Side-chain changes in a nanobody against a Burkholderiales DUF4936 family protein

Target, a DUF4936 family protein: MSSVVVLVWFRADPARNEECLRSLRALAARIEARFGVRGRFGWRDEPEKNRRTWLESWEPVDAGQESDFVEALGAEAASLGFGELAPGGRFVDVFHWADAAKDAPRCA

Starting nanobody (VHH): QLQLVESGGGLVQAGGSLRLSCTASGSTGVMGWFRQGPGKEREFVAVITRSGTDTYYVDSVKGRFTISRDNAKNTLYLQMNSLKSEDTAVYYCAAYPPGYLWKLYWGKGTRVTVSS

The site combined a helical face of the target, including Val70, Glu71, Gly74, Ala75 and Ser79, with a loop and strand running from Gly88 to Val92. Binder Val30, Phe44, Val47, Thr49, Tyr56 and Tyr96 covered the helix, while binder residues 100 to 103 followed the loop and strand. Binder Arg42 and Asp54 formed salt bridges with target Glu84 and Arg34, respectively. Numbering is sequential along each chain and follows no antibody scheme.

All structures and shifts in binding described here were computed, and none was measured. Each variant was built on and compared with the template, meaning the best design up to that point.

1. L104F came out ahead of the starting design in the prediction. Binder Leu104 had rested against target Gly83, whereas Phe104 lay against Ala78, a small nonpolar surface that probably suited the ring. Binder Tyr100 also gained a hydrogen bond to target Glu66, and binder Tyr56 and Trp102 reached target Ser79 and Val8, respectively. This variant became the template.

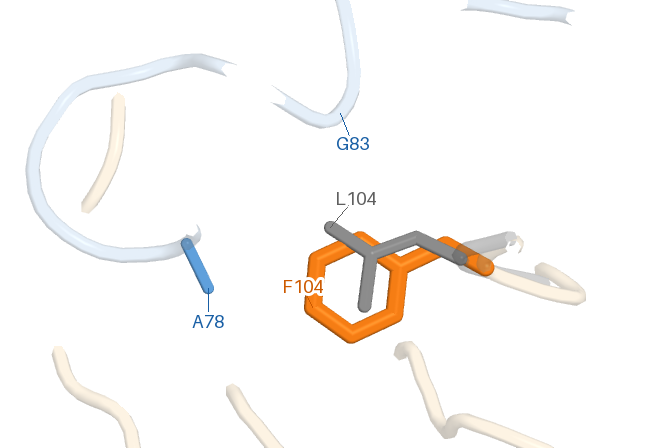
L104F beside target Ala78 and Gly83, with the old side chain in gray, the new one in orange and target residues in blue. In every panel, a dashed line is a polar contact in that particular model; some don't hold up in repeat predictions, and the text doesn't count them.

2. T49S with Y96K fell far behind in the prediction. Binder Thr49 had touched target Glu71, and binder Tyr96 had covered target Gly74 while hydrogen bonding to its backbone. The variant could not be placed reliably on the target, so its contacts were unknown and neither change could be singled out.

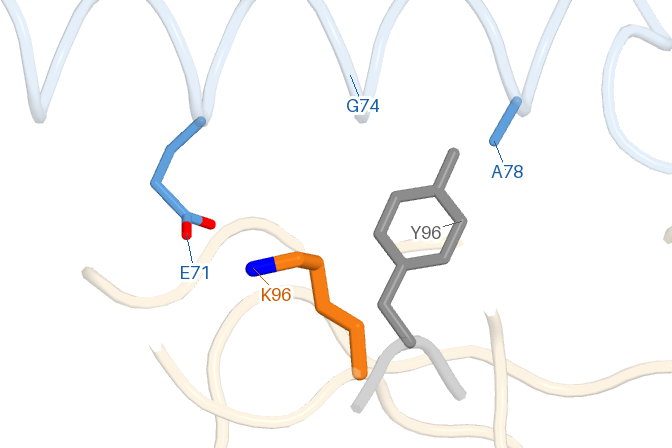
Y96K with target Glu71, Gly74 and Ala78.

3. K103N alone put the variant far behind in the prediction. Binder Lys103 had stretched across target Gly88 and Gly89, but asparagine reached only Gly89, and binder Tyr96 lost its hydrogen bond to target Gly74. The longer lysine may have helped seat the binder against both loop and helix.

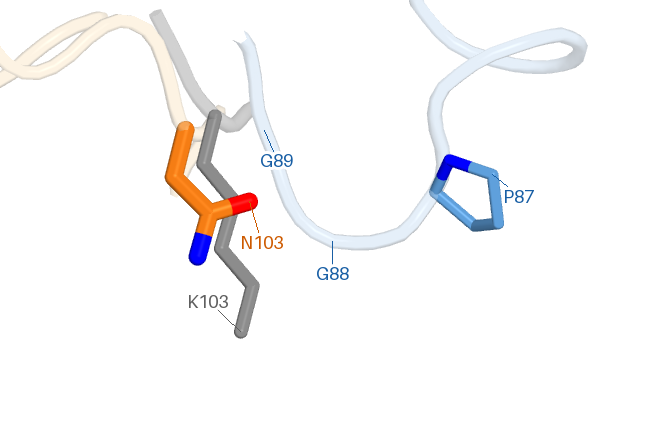
K103N beside target Pro87, Gly88 and Gly89.

4. V47M and Y56V together came out far behind in the prediction. Binder Met47 kept valine's contact with target Ala75 and added Ala78. Binder Val56 still touched target Ala75 and Glu76, but lacked tyrosine's hydrogen bonds to Arg34 and Glu76 and its contact with Ser79. Losing the hydroxyl was a plausible cost, although the bulkier methionine could also have contributed.

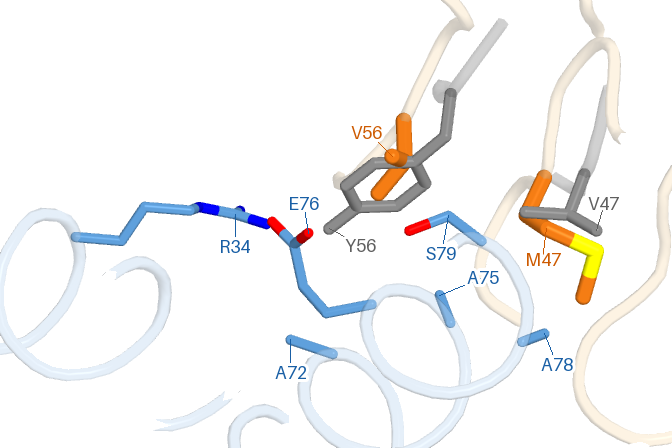
Y56V and V47M with target Arg34, Ala75, Glu76, Ala78 and Ser79.

5. S51K finished about level with the template in the prediction and was not kept. Binder Ser51 had only grazed target Glu71, while lysine formed a salt bridge with target Asp68. Such a pair at the edge of an interface may gain little, because water competes for both charges.

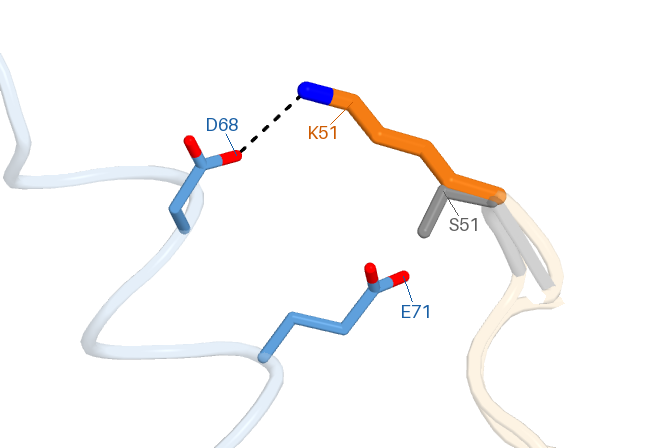
S51K near target Asp68 and Glu71.

6. With V30Q, the variant dropped far behind in the prediction. Binder Val30 had sat against target Ala75, and no dependable arrangement of the complex emerged with glutamine. A longer, polar side chain was perhaps a poor partner for the alanine methyl group.

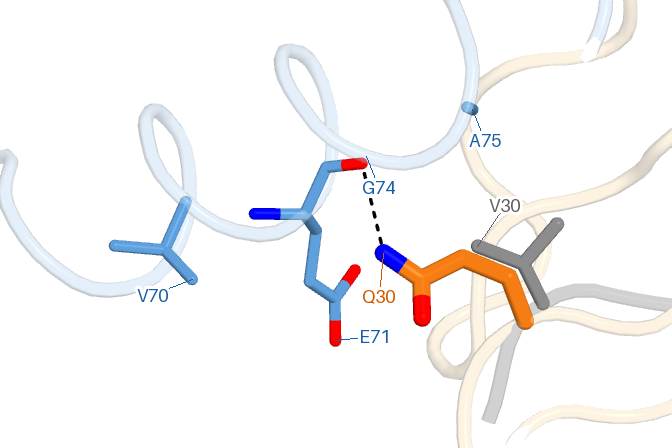
V30Q with target Val70, Glu71, Gly74 and Ala75.

7. S51E with Y100V left the prediction essentially unchanged, and the template stayed. Binder Glu51, like serine, hardly met target Glu71. Binder Val100 kept the backbone hydrogen bond with target Val92 but gave up tyrosine's bond to Glu66 and its packing against Val70 and Val92. Binder Leu101 gained contact with target Gly89. The contacts did not readily explain the even outcome.

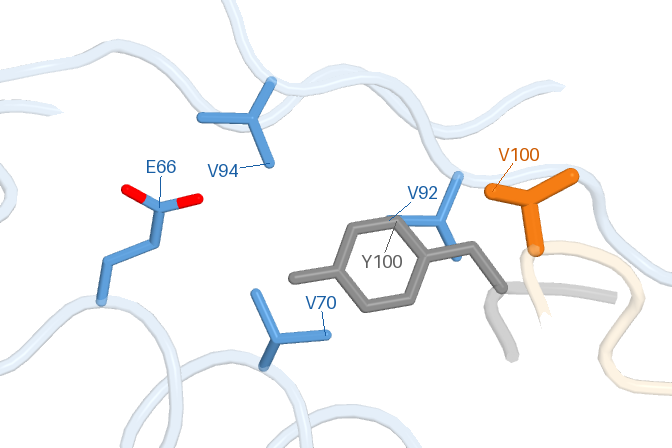
Y100V with target Glu66, Val70, Val92 and Val94.

8. The prediction placed V47Q far behind. Binder Val47 had been another nonpolar partner of target Ala75, and the variant had no trustworthy modelled position. As at binder position 30, burying an amide against this patch may have been costly.

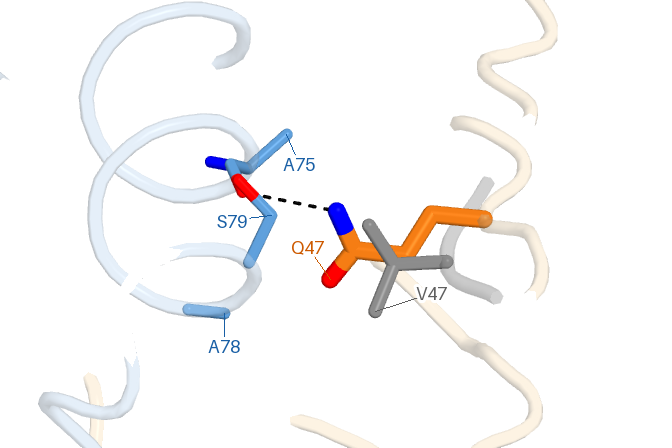
V47Q beside target Ala75, Ala78 and Ser79.

9. T49A with F104M came out behind in the prediction. Binder Ala49 still touched target Glu71, while binder Met104 met target Gly83 in place of Ala78. Some contacts appeared elsewhere, but binder Tyr96 lost its hydrogen bond to target Gly74 and binder Trp102 left target Val8. This fitted a preference for phenylalanine at 104, without isolating it.

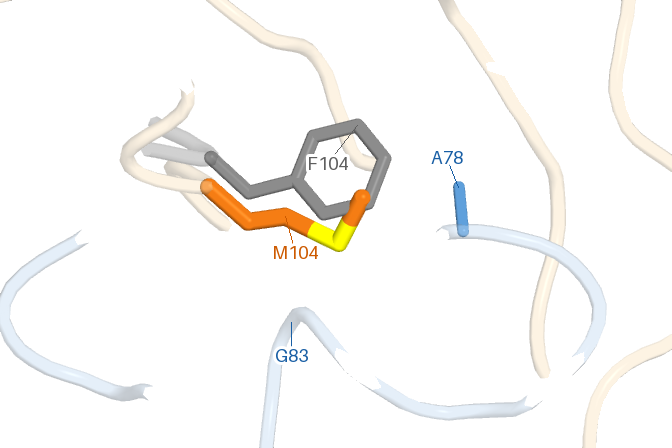
F104M with target Ala78 and Gly83.

10. Y56R and W102E ended behind the template in the prediction. Binder Arg56 formed a salt bridge with target Glu76, but lost tyrosine's bond to Arg34 and approached the like charge of target Arg30. Binder Glu102 kept the backbone bond with target Arg90 and touched Phe91, but shed tryptophan's broad packing. Binder Tyr96 also lost its hold on target Gly74. Either new charge could have been responsible.

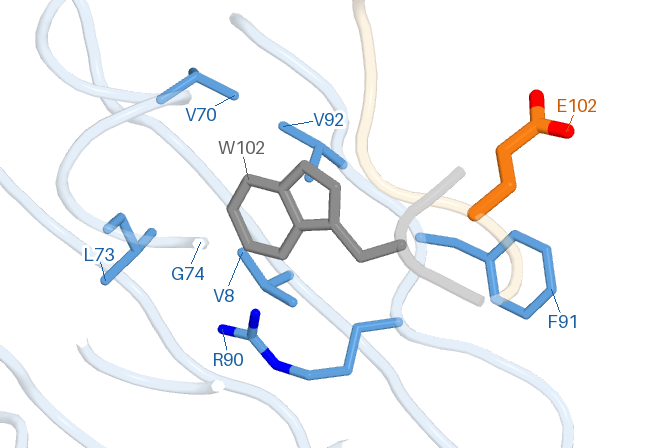
W102E among target Val8, Val70, Leu73, Gly74, Arg90, Phe91 and Val92.

11. Y56R paired with K103S also fell behind in the prediction. Binder Arg56 again paired with target Glu76 while lying against target Arg30, so repulsion may have offset the salt bridge. Binder Ser103 only brushed the target loop on which lysine had rested, another possible cost.

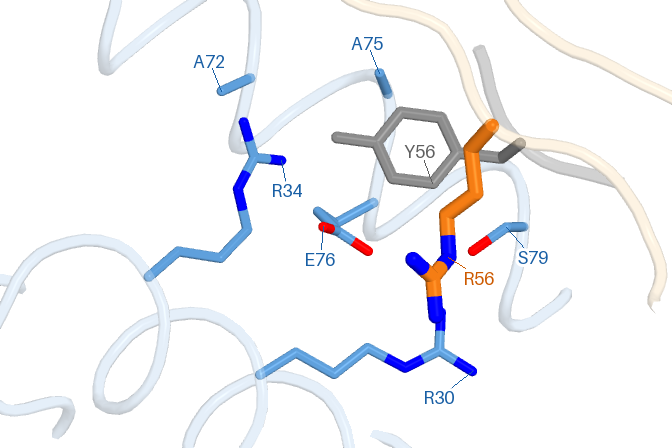
Y56R with target Arg30, Arg34, Glu76 and Ser79.

12. D54P with Y96R landed far behind in the prediction. The changes removed the binder carboxylate that had paired with target Arg34 and the ring that had covered target Gly74. The modelled complex was too uncertain to show what either new residue did.

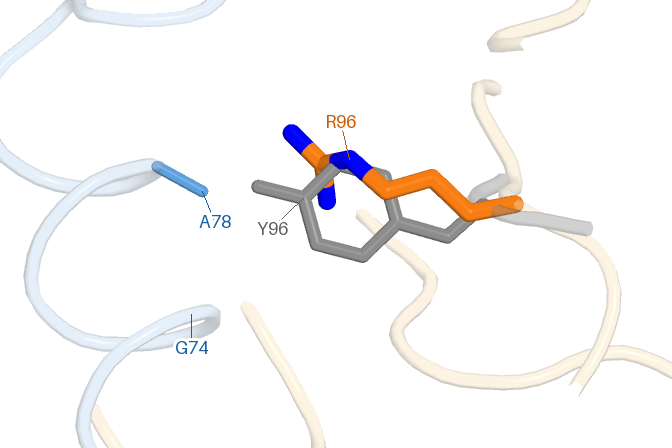
Y96R near target Gly74 and Ala78, with the variant laid onto the template's pose.

13. S51G and K103L came out behind in the prediction. Binder Gly51 remained as marginal to target Glu71 as serine had been, and binder Leu103 covered target Gly88 and Gly89 as lysine had. The contacts therefore left the result unexplained.

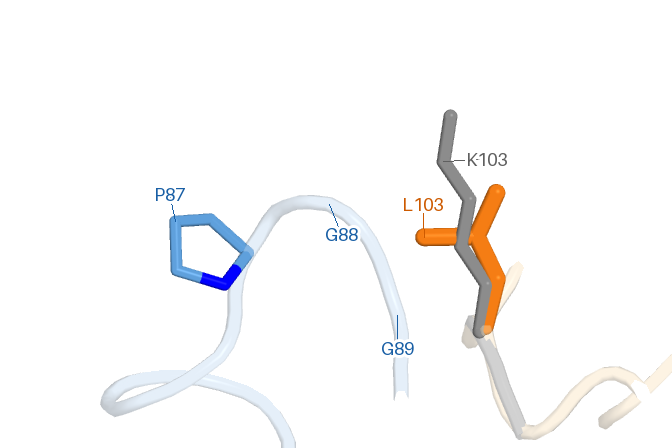
K103L beside target Pro87, Gly88 and Gly89.

14. T53S with W102Q moved ahead in the prediction. Binder residue 53 made no lasting target contact before or after. Binder Trp102 had spanned target Val8, Val70, Leu73, Gly74, Arg90 and Val92. Glutamine packed only against the last two, but kept the backbone bond with Arg90 and added hydrogen bonds to Arg90 and the Val70 backbone. These may have repaid the lost bulk, though T53S could have contributed indirectly. Both changes entered the template.

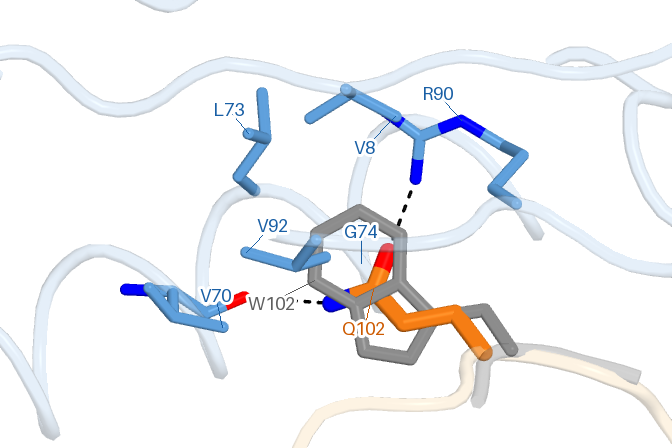
W102Q among target Val8, Val70, Leu73, Gly74, Arg90 and Val92.

15. T49Q and Q102L came out ahead of that template in the prediction. Binder Gln49 extended threonine's contact with target Glu71 to Ala72 and Ala75. Binder Leu102 traded glutamine's side-chain hydrogen bonds for contact with target Gly74, retaining the packing against Arg90 and Val92 and the backbone bond. Wider coverage of the helix may have outweighed hydrogen bonds lost from binder Tyr56 to target Glu76 and from binder Tyr100 to target Val92. Both changes were carried forward.

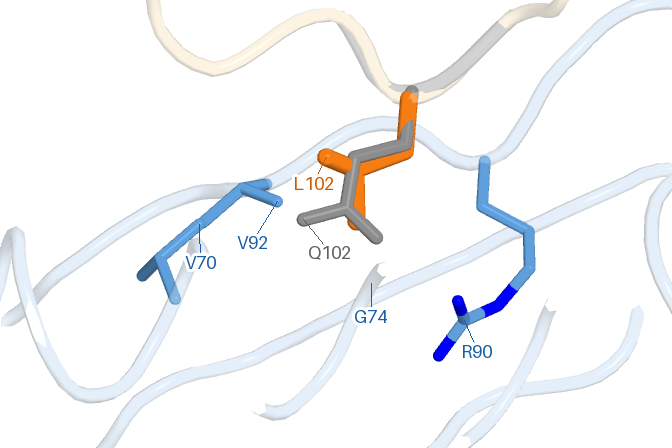
Q102L with target Val70, Gly74, Arg90 and Val92.

16. Q49Y with Y96A fell far behind in the prediction. Binder Tyr49 kept glutamine's contacts and added packing and a hydrogen bond with target Arg34, but binder Ala96 no longer held target Gly74, and binder Tyr56 left target Ala75. Uncovering Gly74 was a likely cost, though crowding by the new tyrosine was also possible.

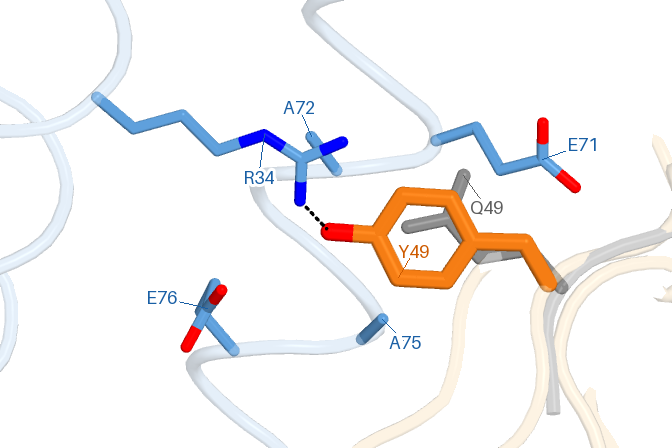
Q49Y with target Arg34, Glu71, Ala72 and Ala75.

17. The prediction put D54I with Y96L far behind. Binder Ile54 still touched target Arg34 and binder Leu96 still touched target Gly74, but the salt bridge and the hydrogen bond were gone. Nonpolar contact apparently could not replace at least one of those interactions.

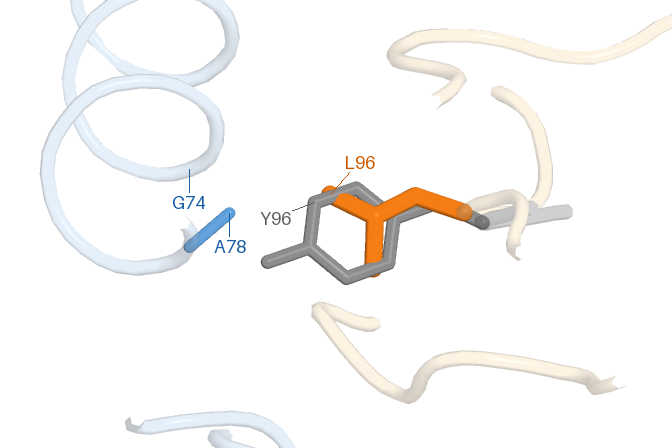
Y96L beside target Gly74 and Ala78.

18. Y100F drew roughly level in the prediction and was not adopted. Binder Phe100 kept the ring's contacts with target Ser67, Val70, Val92 and Val94, while losing hydrogen bonds to Glu66 and the Ser67 backbone. The hydroxyl thus seemed to add little.

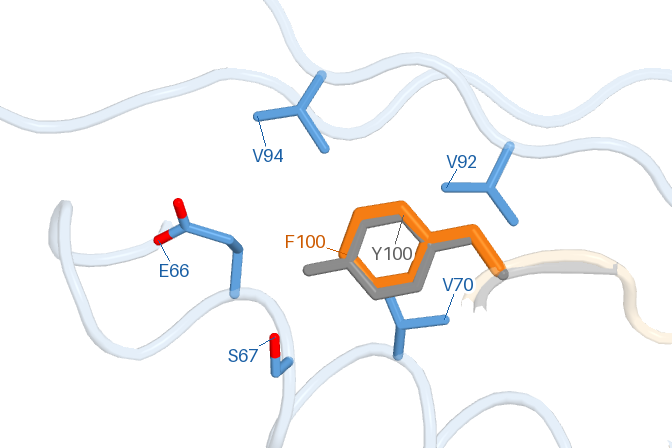
Y100F with target Glu66, Ser67, Val70, Val92 and Val94.

19. L101W with L102V finished far behind in the prediction. Binder Leu101 had lain against target Phe91, and binder Leu102 against target Gly74, Arg90 and Val92. The variant gave no reliable complex, so a poor fit of the larger tryptophan or the shorter valine remained conjecture.

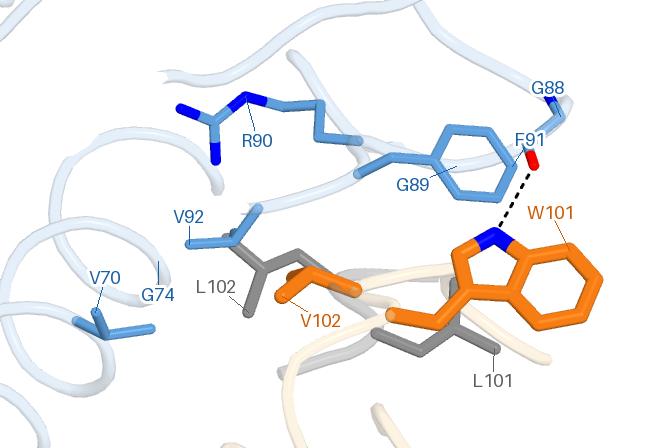
L102V and L101W with target Val70, Gly74 and Gly88 to Val92.

The best design was variant 15, which carried T49Q, T53S, W102L and L104F relative to the start. It came out far ahead of the starting nanobody in the prediction, with a confidently modelled interface.

Final nanobody: QLQLVESGGGLVQAGGSLRLSCTASGSTGVMGWFRQGPGKEREFVAVIQRSGSDTYYVDSVKGRFTISRDNAKNTLYLQMNSLKSEDTAVYYCAAYPPGYLLKFYWGKGTRVTVSS

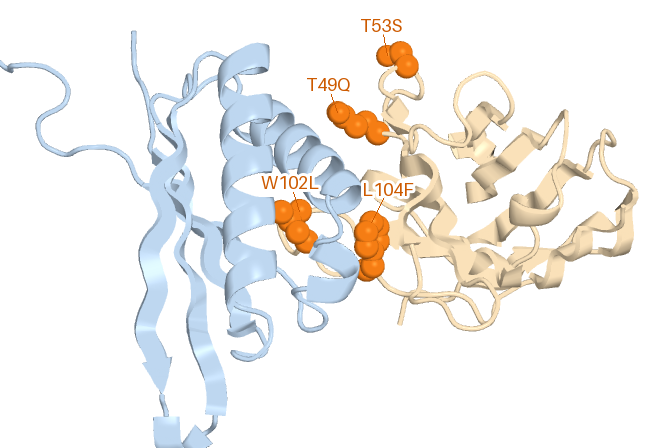
The whole final complex, with the target in pale blue, the binder in pale orange and side chains that differ from the start as orange spheres.

Overall, the predictions favored close coverage of the small residues on the target helix. Binder Val30 and Val47 supplied compact nonpolar partners for target Ala75, and binder Phe104 offered a ring to target Ala78 and Gly83. Binder Tyr96 both covered target Gly74 and bonded to its backbone, while binder Asp54 and Tyr56 gave target Arg34 an acid and a hydroxyl. Every variant replacing one of those three fell behind, although each carried a second change. Binder Arg42 and Phe44 also held contacts but were never varied.

Along the target loop and strand, the favored binder had Leu101, the long Lys103 and a medium-sized residue at 102 whose backbone paired with target Arg90. Leucine there, together with Gln49 on the helix, was the best combination tried. Binder positions 51 and 100 appeared more tolerant. The predictions argued against glutamine at binder positions 30 or 47 and asparagine at 103 and, less directly, against arginine at 56 near target Arg30 or the pairing of Trp101 with Val102.